Designing a nanobody against CutA

A surface that mixes aromatic rings, charged groups and exposed backbone poses a chemical problem: a binder must cover the oily parts while giving partners to the polar atoms it takes out of water. The target here, the divalent-cation tolerance protein CutA from Verrucomicrobiota, presents such a surface. The structures and binding effects that follow may be believable, but all are computed rather than measured.

The target sequence is: MIQLVLTTFPSSVQARQTARQLVQARLAACGTVLPGAISIYTWNGNLEENRECLLLLKTTTDCVERLQVEIQRMHPYNVPEILSFKADSCFAAYAVWIRQSCTQSEGG

The starting nanobody is: EVQLVESGGGLVQAGGSLGLSCSASGLTFSKYAMGWYRQAPGKQREFVARINSYGLIYYADTVKGRFTISRDNAKNTVYLQMNSLKPEDTAVYYCSSILFRPKQYWGQGTLVTVSS

A model of the two together, with the target as the first chain:
């Protein structure tokens, strides 16, 4: 099963560094860095607008829990946005490449 | 208001050790990731170390094995023990905190000078 993991960083430098480490560790097949995001939210009663950088990681169900822990460890935020989405479908050749690029392990 | 106050900076010879601390007020300390950054003259501020509220620790490669970050939630304090100091560790060291999203709080900084 293929999963997409979304997380956000305060800068593209941090997003790129994190993606590099996660791909090198074979916890994700690919990390796509998308700069120029604007996050809008309420904090302490104030409407905030901040520039952020998105990181989209392509991984397997077997890797997703370890991937999330590693993102949390490296992440500058104490409560980072880490969202995981199961792919309903995936182009078969791309799915094969993702599985071959990720560590294969028995859960636990 | 959130205040972060660093202390412990000073002059130390290469190979020596120095301990920094940062006291925090105006926030629920136990919920924040706490970290250290540094800025050498003429250079950009760079990440040094971070410890989140779950106890997960992350170091920059340049300090791994020499520096140790820790926190004491009862005292609202984060520490940076710096061993085997090198002249290239000379910088103003800043304490930082972050809970959620990019809102990051900073201290005023403490100068560390490592002489040959």
């Amino acid at each position: 099963m293929i999963q997409l993991v979304l997380t956000t960083f305060p800068s593209s430098v941090q997003a790129r560094q994190t993606a590099r480490q996660l791909v090198q560790a074979r916890l994700a097949a690919c990390g796509t860095v998308l700069p120029g995001a604007i996050s809008i939210y309420t904090w302490n009663g104030n409407l905030e607008e901040n520039r952020e950088c998105l990181l989209l990681l392509k991984t397997t169900t077997d890797c997703v829990e370890r991937l999330q822990v590693e993102i949390q460890r490296m992440h500058p935020y104490n409560v980072p946005e880490i969202l995981s989405f199961k792919a309903d479908s995936c182009f078969a050749a791309y799915a094969v490449w993702i599985r071959q690029s990720c560590t294969q392990s028995e859960g636990g | 208001e959130v205040q972060l106050v660093e202390s412990g900076g000073g002059l130390v010879q290469a190979g020596g050790s120095l301990g920094l601390s940062c006291s925090a007020s105006g926030l629920t300390f136990s919920k924040y990731a706490m970290g250290w950054y540094r800025q050498a003259p003429g250079k950009q501020r760079e990440f040094v170390a971070r410890i989140n509220s779950y106890g997960l620790i992350y170091y920059a490669d340049t300090v791994k094995g020499r520096f140790t970050i820790s926190r004491d939630n009862a005292k609202n304090t984060v520490y940076l023990q710096m061993n085997s100091l090198k002249p290239e560790d000379t910088a103003v060291y800043y304490c930082s905190s972050i809970l959620f999203r990019p809102k990051q709080y900073w201290g005023q900084g403490t100068l560390v000078t490592v002489s040959s």

Residues are numbered sequentially along each chain, not by an antibody scheme. Each design is compared with the parent sequence, meaning the best one so far.

Is the design with Asn52Leu and Arg101Met predicted to be affinity-enhancing, affinity-reducing or neutral? Affinity-reducing. In the parent sequence, the binder's Asn52 in CDR2 only grazes the target, but Arg101 in CDR3 lies against target Tyr41 and forms salt bridges with Glu52 and Glu81. Methionine cannot pair with these acids, a plausible cost, although either replacement could be responsible. The design finds no reliable pose, so its contacts are unknown.

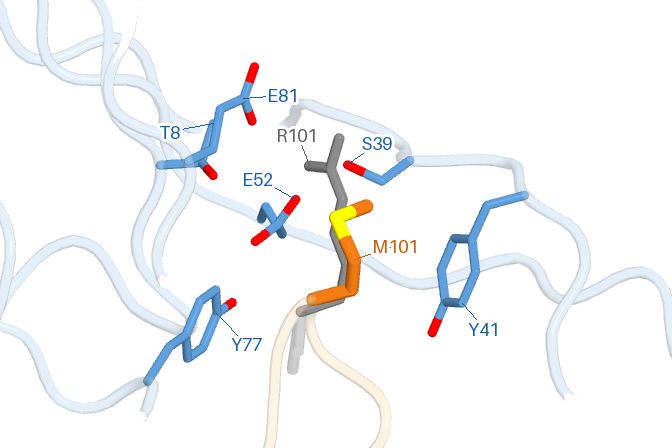
Arg101Met near target Tyr41, Glu52 and Glu81, with the old side chain gray, the new one orange and target residues blue. The close-ups each come from a single predicted structure, whose polar contacts are dashed; the discussion ignores those that don't recur across predictions.

Plainly put, does Pro102Met help or harm predicted binding? It harms. The binder's Pro102 rests against target Asn50 and Tyr77, and with methionine no dependable complex emerges. Proline restricts the backbone, so it may hold CDR3 in shape as well as providing contact.

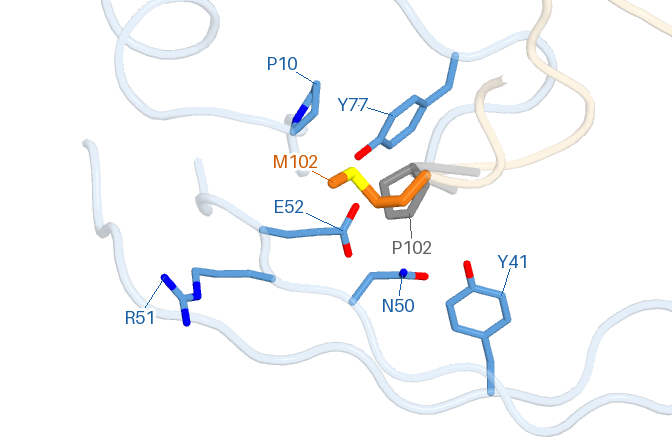
Pro102Met near target Asn50 and Tyr77.

Would you expect Ser53Ala to make a better or a worse binder? A worse one, by prediction. Ser53 in CDR2 hydrogen-bonds to target Asn78 through both backbone and side chain. Alanine lacks only the hydroxyl, yet the binding mode becomes uncertain, which suggests that this small polar group matters.

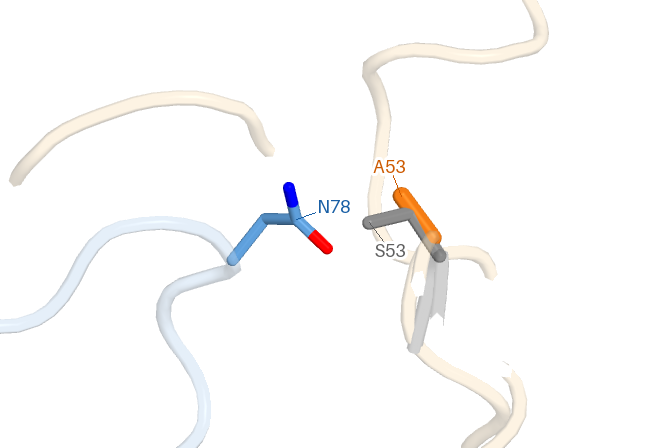
Ser53Ala beside target Asn78.

How would you classify the modelled effect of Asn52Phe on affinity? Affinity-reducing, with no convincing pose. The binder's Asn52 makes only glancing contact with target Gln72 and Asn78, so lost contacts explain little. A large ring may crowd the interface or disturb CDR2, and the parent sequence keeps its asparagine.

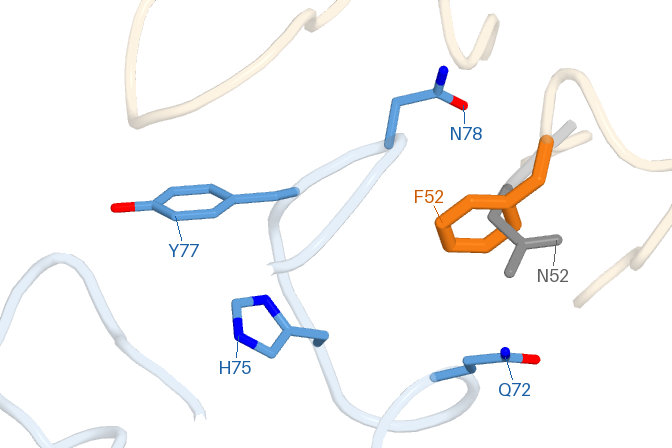
Asn52Phe near target Gln72, His75, Tyr77 and Asn78.

Does Tyr105Phe help or harm binding in the model? Neither, really. This CDR3 position makes no lasting contact with the target as either residue, so the hydroxyl appears to have no interface role. The replacement is not kept.

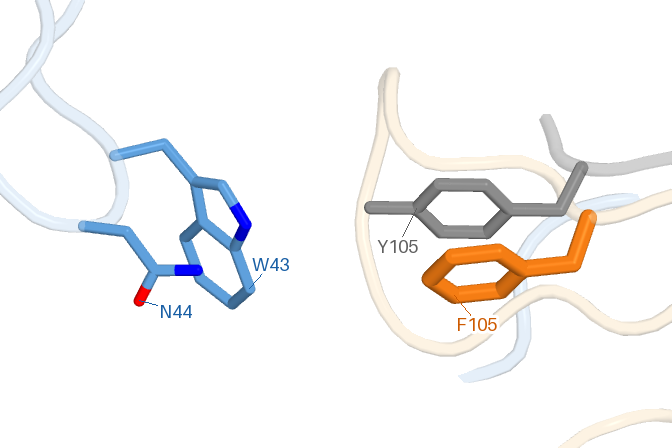
Tyr105Phe with target Trp43 and Asn44.

Do Lys31Tyr and Asn52Leu together give a better or a worse predicted binder? A worse one, which cannot be placed reliably on the target. Lys31 in CDR1 hydrogen-bonds to target Asn78 through its backbone, something tyrosine could also do in principle. Suspicion therefore falls on position 52, though this pair cannot settle the matter.

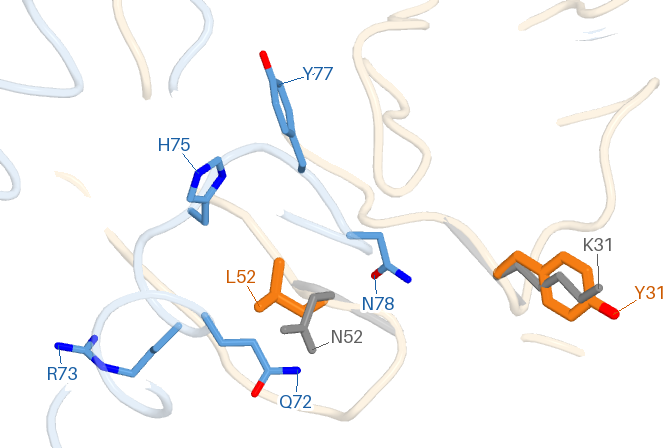
Lys31Tyr and Asn52Leu, laid onto the earlier design's pose, near target Gln72, Arg73 and Asn78.

Should Asn52Leu with Arg101Leu be classed as enhancing, reducing or neutral for computed affinity? Reducing, and the pose is unresolved. Leucine at binder position 101 might still cover target Tyr41, but it offers no charge to Glu52 and Glu81. Because Asn52 changes too, the value of those salt bridges remains an inference.

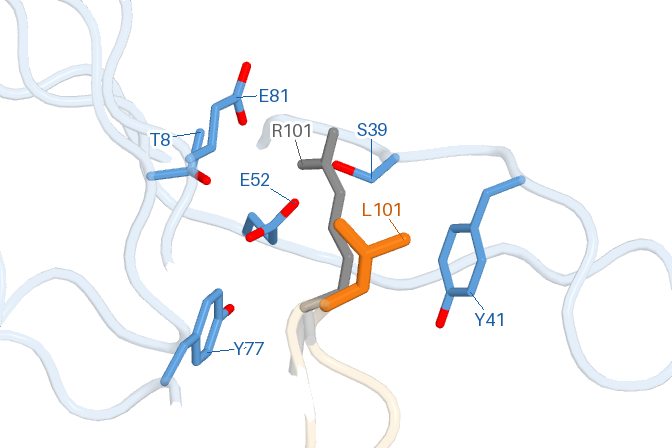
Arg101Leu near target Tyr41, Glu52 and Glu81.

Is the pairing of Asn52Thr and Leu99Phe predicted to help or harm? To harm. Leu99 in CDR3 leans on target Trp43, while its backbone hydrogen-bonds to the backbone of Asn78 and Val79. The design yields no trustworthy pose. A bulky ring could upset that close pairing, but the loss of the binder's Asn52 could equally be the cause.

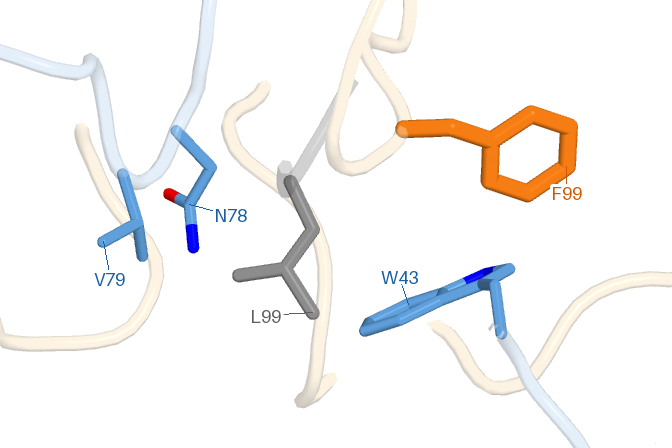
Leu99Phe near target Trp43, Asn78 and Val79.

What do Arg50Ile and Lys103Trp make of this nanobody, a better binder or a worse one? The prediction is a worse one, with no settled placement. Arg50 in CDR2 hydrogen-bonds to the backbone of target Met74 and His75 and lies against His75 and Pro76, whereas Lys103 in CDR3 has no steady contact. Isoleucine cannot supply those bonds, making it the likelier, though unproven, cause.

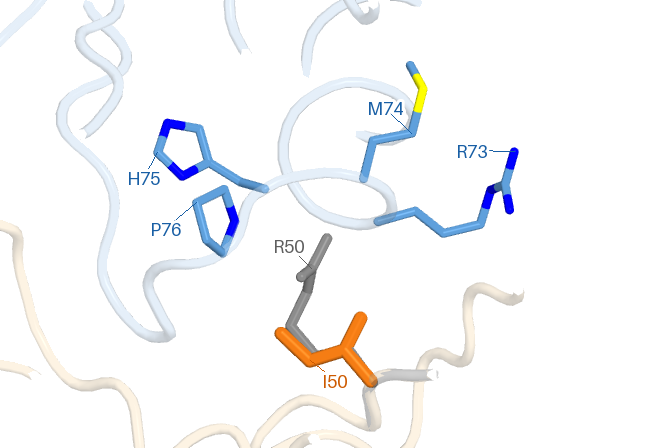
Arg50Ile, laid onto the earlier design's pose, near target Met74, His75 and Pro76.

Where does Leu56Lys fall in the predictions: affinity-enhancing, affinity-reducing or neutral? Affinity-reducing. Leu56 in CDR2 sits against Gln72 and Arg73 on a target helix, and the lysine design has no clear pose. Leucine probably suits the hydrocarbon stems of those side chains, while lysine would bring a positive charge close to the target's arginine.

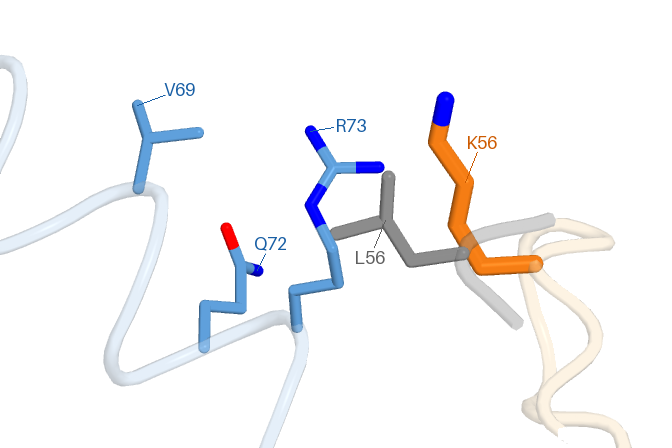
Leu56Lys near target Val69, Gln72 and Arg73.

Do Tyr54Phe and Ile98Val help or harm modelled binding? They help. In CDR2, Tyr54 lies against target Gln72, whereas Phe54 only brushes Gln72 and Asn78. In CDR3, Val98 keeps isoleucine's contact with target Tyr77, and the binder's Lys103 now reaches Trp43. Trimming the side chains may let the loops settle more comfortably, but neither replacement can be credited alone. Both enter the parent sequence.

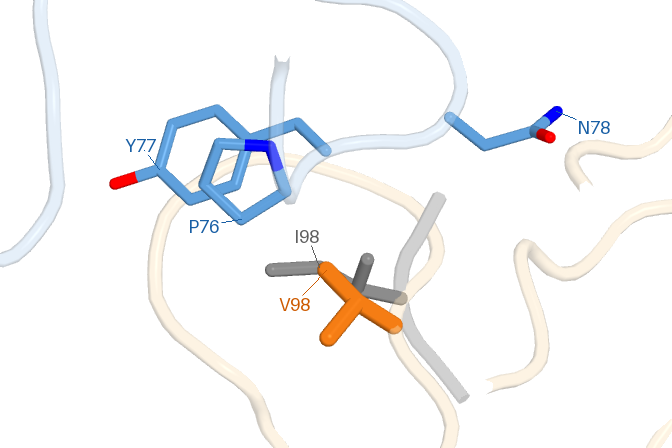
Ile98Val near target Pro76, Tyr77 and Asn78.

Would Phe100Val be expected to give a better or a worse binder? A worse one. Phe100 in CDR3 covers target Trp43 and Val79, and with valine the model cannot position the binder convincingly. Valine is hydrophobic too, but probably too short to span this patch.

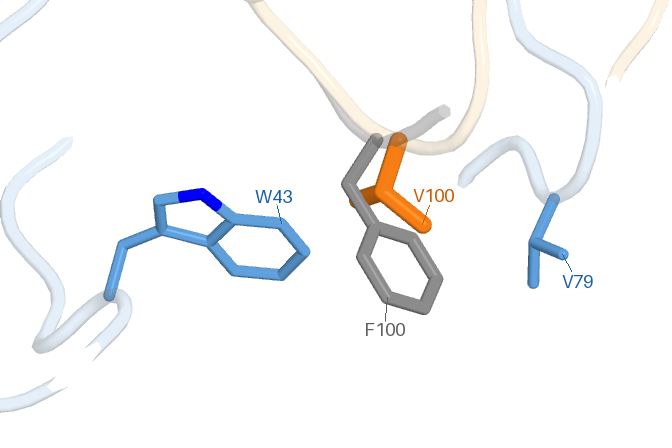
Phe100Val beside target Trp43 and Val79.

Which class fits the predicted effect of Phe100Trp on affinity? Neutral. The binder's Trp100 touches the same target residues, Trp43 and Val79. Taken with the valine result, this suggests that the patch wants a broad ring but gains nothing from a larger one. Phenylalanine stays.

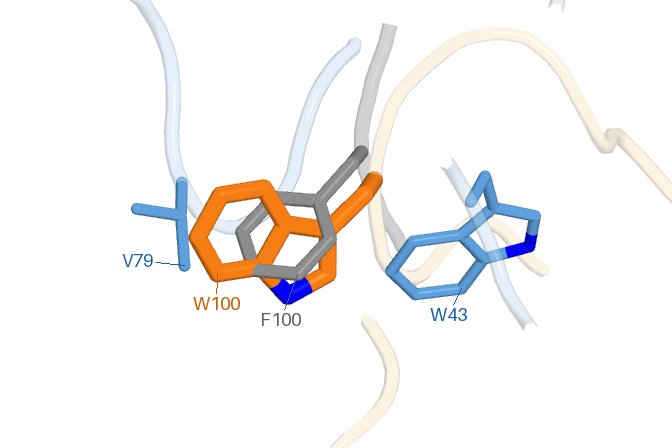
Phe100Trp beside target Trp43 and Val79.

In plain terms, does Leu99Gln help or harm computed binding? It helps, and joins the parent sequence. The binder's Gln99 retains both the contact with target Trp43 and the backbone bonds to Asn78 and Val79. The gains appear next door: binder Phe100 meets Tyr41, and Arg101 hydrogen-bonds to Thr8 and lies against Glu52. A slim, polar side chain may let CDR3 seat better, though its own contacts do not show why.

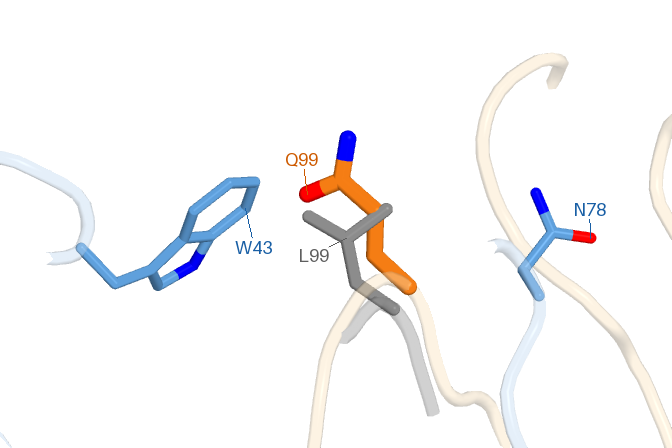
Leu99Gln near target Trp43 and Asn78.

Could Val98Asn turn this into a better binder, or a worse one? A far better one, according to the prediction. The binder's Asn98 still rests on target Tyr77 and adds a hydrogen bond to the backbone of Asn78, while Gln99 loses its backbone bond to that residue. An amide can satisfy a backbone group as valine and isoleucine cannot, which probably outweighs the loss. Asn98 is carried forward.

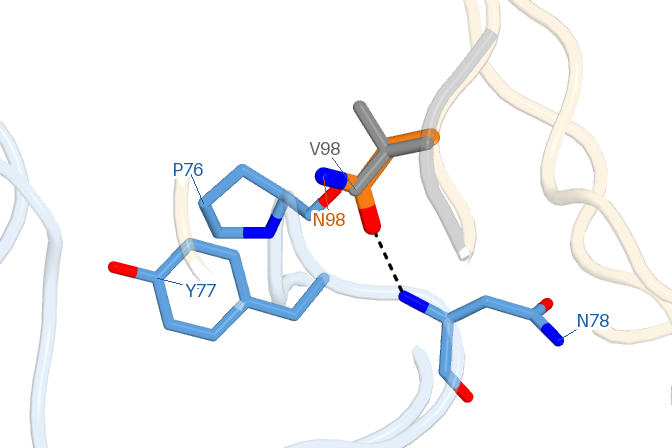
Val98Asn near target Pro76, Tyr77 and Asn78.

Are Tyr32Lys and Ser53Arg together predicted to enhance affinity, reduce it or leave it unchanged? They reduce it greatly. Position 32 in CDR1 only skims target Asn78 before and after, but Arg53 loses both of serine's hydrogen bonds to it. The binder's Lys31 bond and Ala33 packing with Asn78 also go, as does the Arg50 bond to Met74. New contacts, from Arg50 to target Gln14 and from Asn52 and Phe54 to Arg73, do not compensate. Arginine's bulk probably shifts the binder, although Lys32 may contribute.

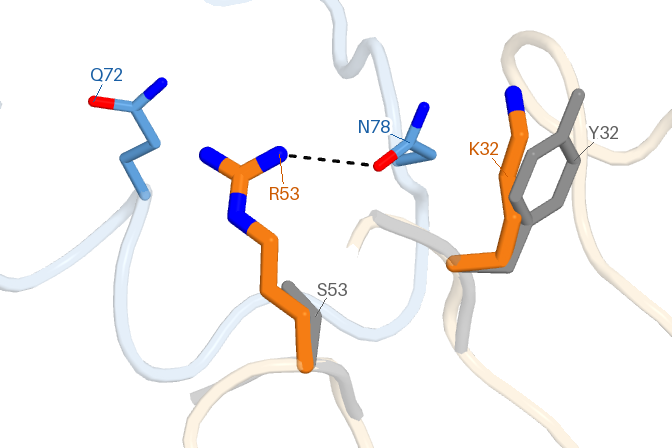
Ser53Arg and Tyr32Lys near target Gln72 and Asn78, with the old binder laid onto the new pose.

Does Gln104Glu help or harm in the prediction? Neither. This CDR3 position has no persistent target contact with either side chain. The binder's Arg101 trades its hydrogen bond to target Thr8 for contact with Tyr77, to little net effect, and the replacement is not adopted.

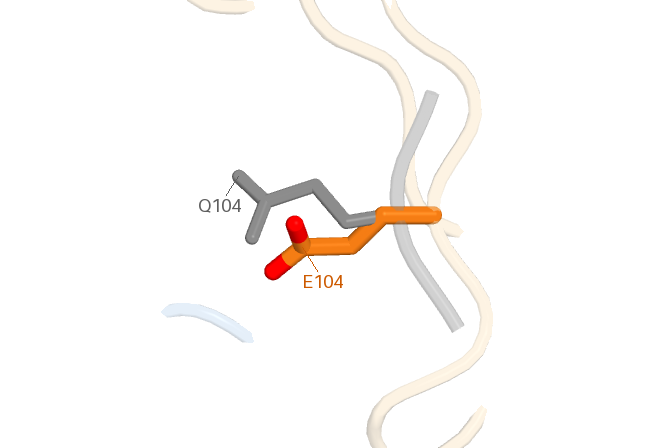
Gln104Glu, with no target residue close enough to be drawn.

The best design overall carries Tyr54Phe, Ile98Asn (by way of valine) and Leu99Gln. It is predicted to bind far better than the starting nanobody, with moderate confidence in the modelled interface.

Its sequence is: EVQLVESGGGLVQAGGSLGLSCSASGLTFSKYAMGWYRQAPGKQREFVARINSFGLIYYADTVKGRFTISRDNAKNTVYLQMNSLKPEDTAVYYCSSNQFRPKQYWGQGTLVTVSS

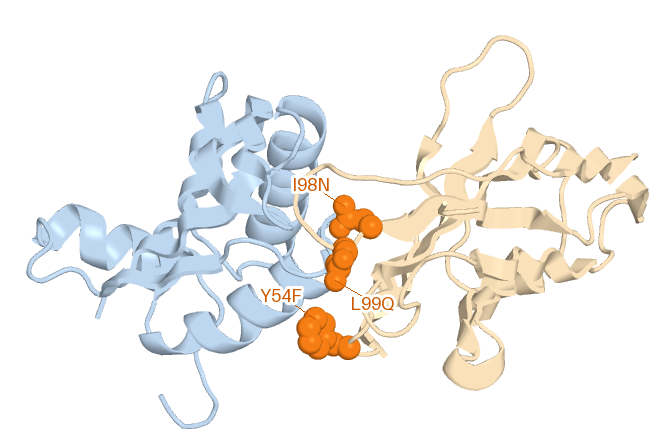
The whole final complex, with the target pale blue, the binder pale orange and side chains that differ from the start as orange spheres.

The predictions favor a binder that surrounds target Asn78 with hydrogen bonds, from the backbones of binder residues 31 and 33, a small hydroxyl at 53 and a short amide at 98. Nearby, they favor glutamine at 99 and a broad aromatic ring at 100 against target Trp43, with proline at 102 against Asn50 and Tyr77. Arginines at binder positions 50 and 101 appear suited to the target's Met74–His75 backbone and its Glu52 and Glu81, respectively, although neither is varied alone. Along the target helix, leucine at 56 is preferred to lysine, and the binder's Tyr58, never varied, covers Arg73 and Met74.

The predictions argue against removing the hydroxyl at binder position 53, shrinking 100 to valine, putting methionine at 102 or giving up the arginines for hydrophobic residues. They also favor leaving Asn52 alone, since every design that replaces it fares worse, though only phenylalanine is tried by itself. Added hydrophobic bulk brings no predicted gain in these designs, and the target seems to want polar groups placed accurately around a modest aromatic patch.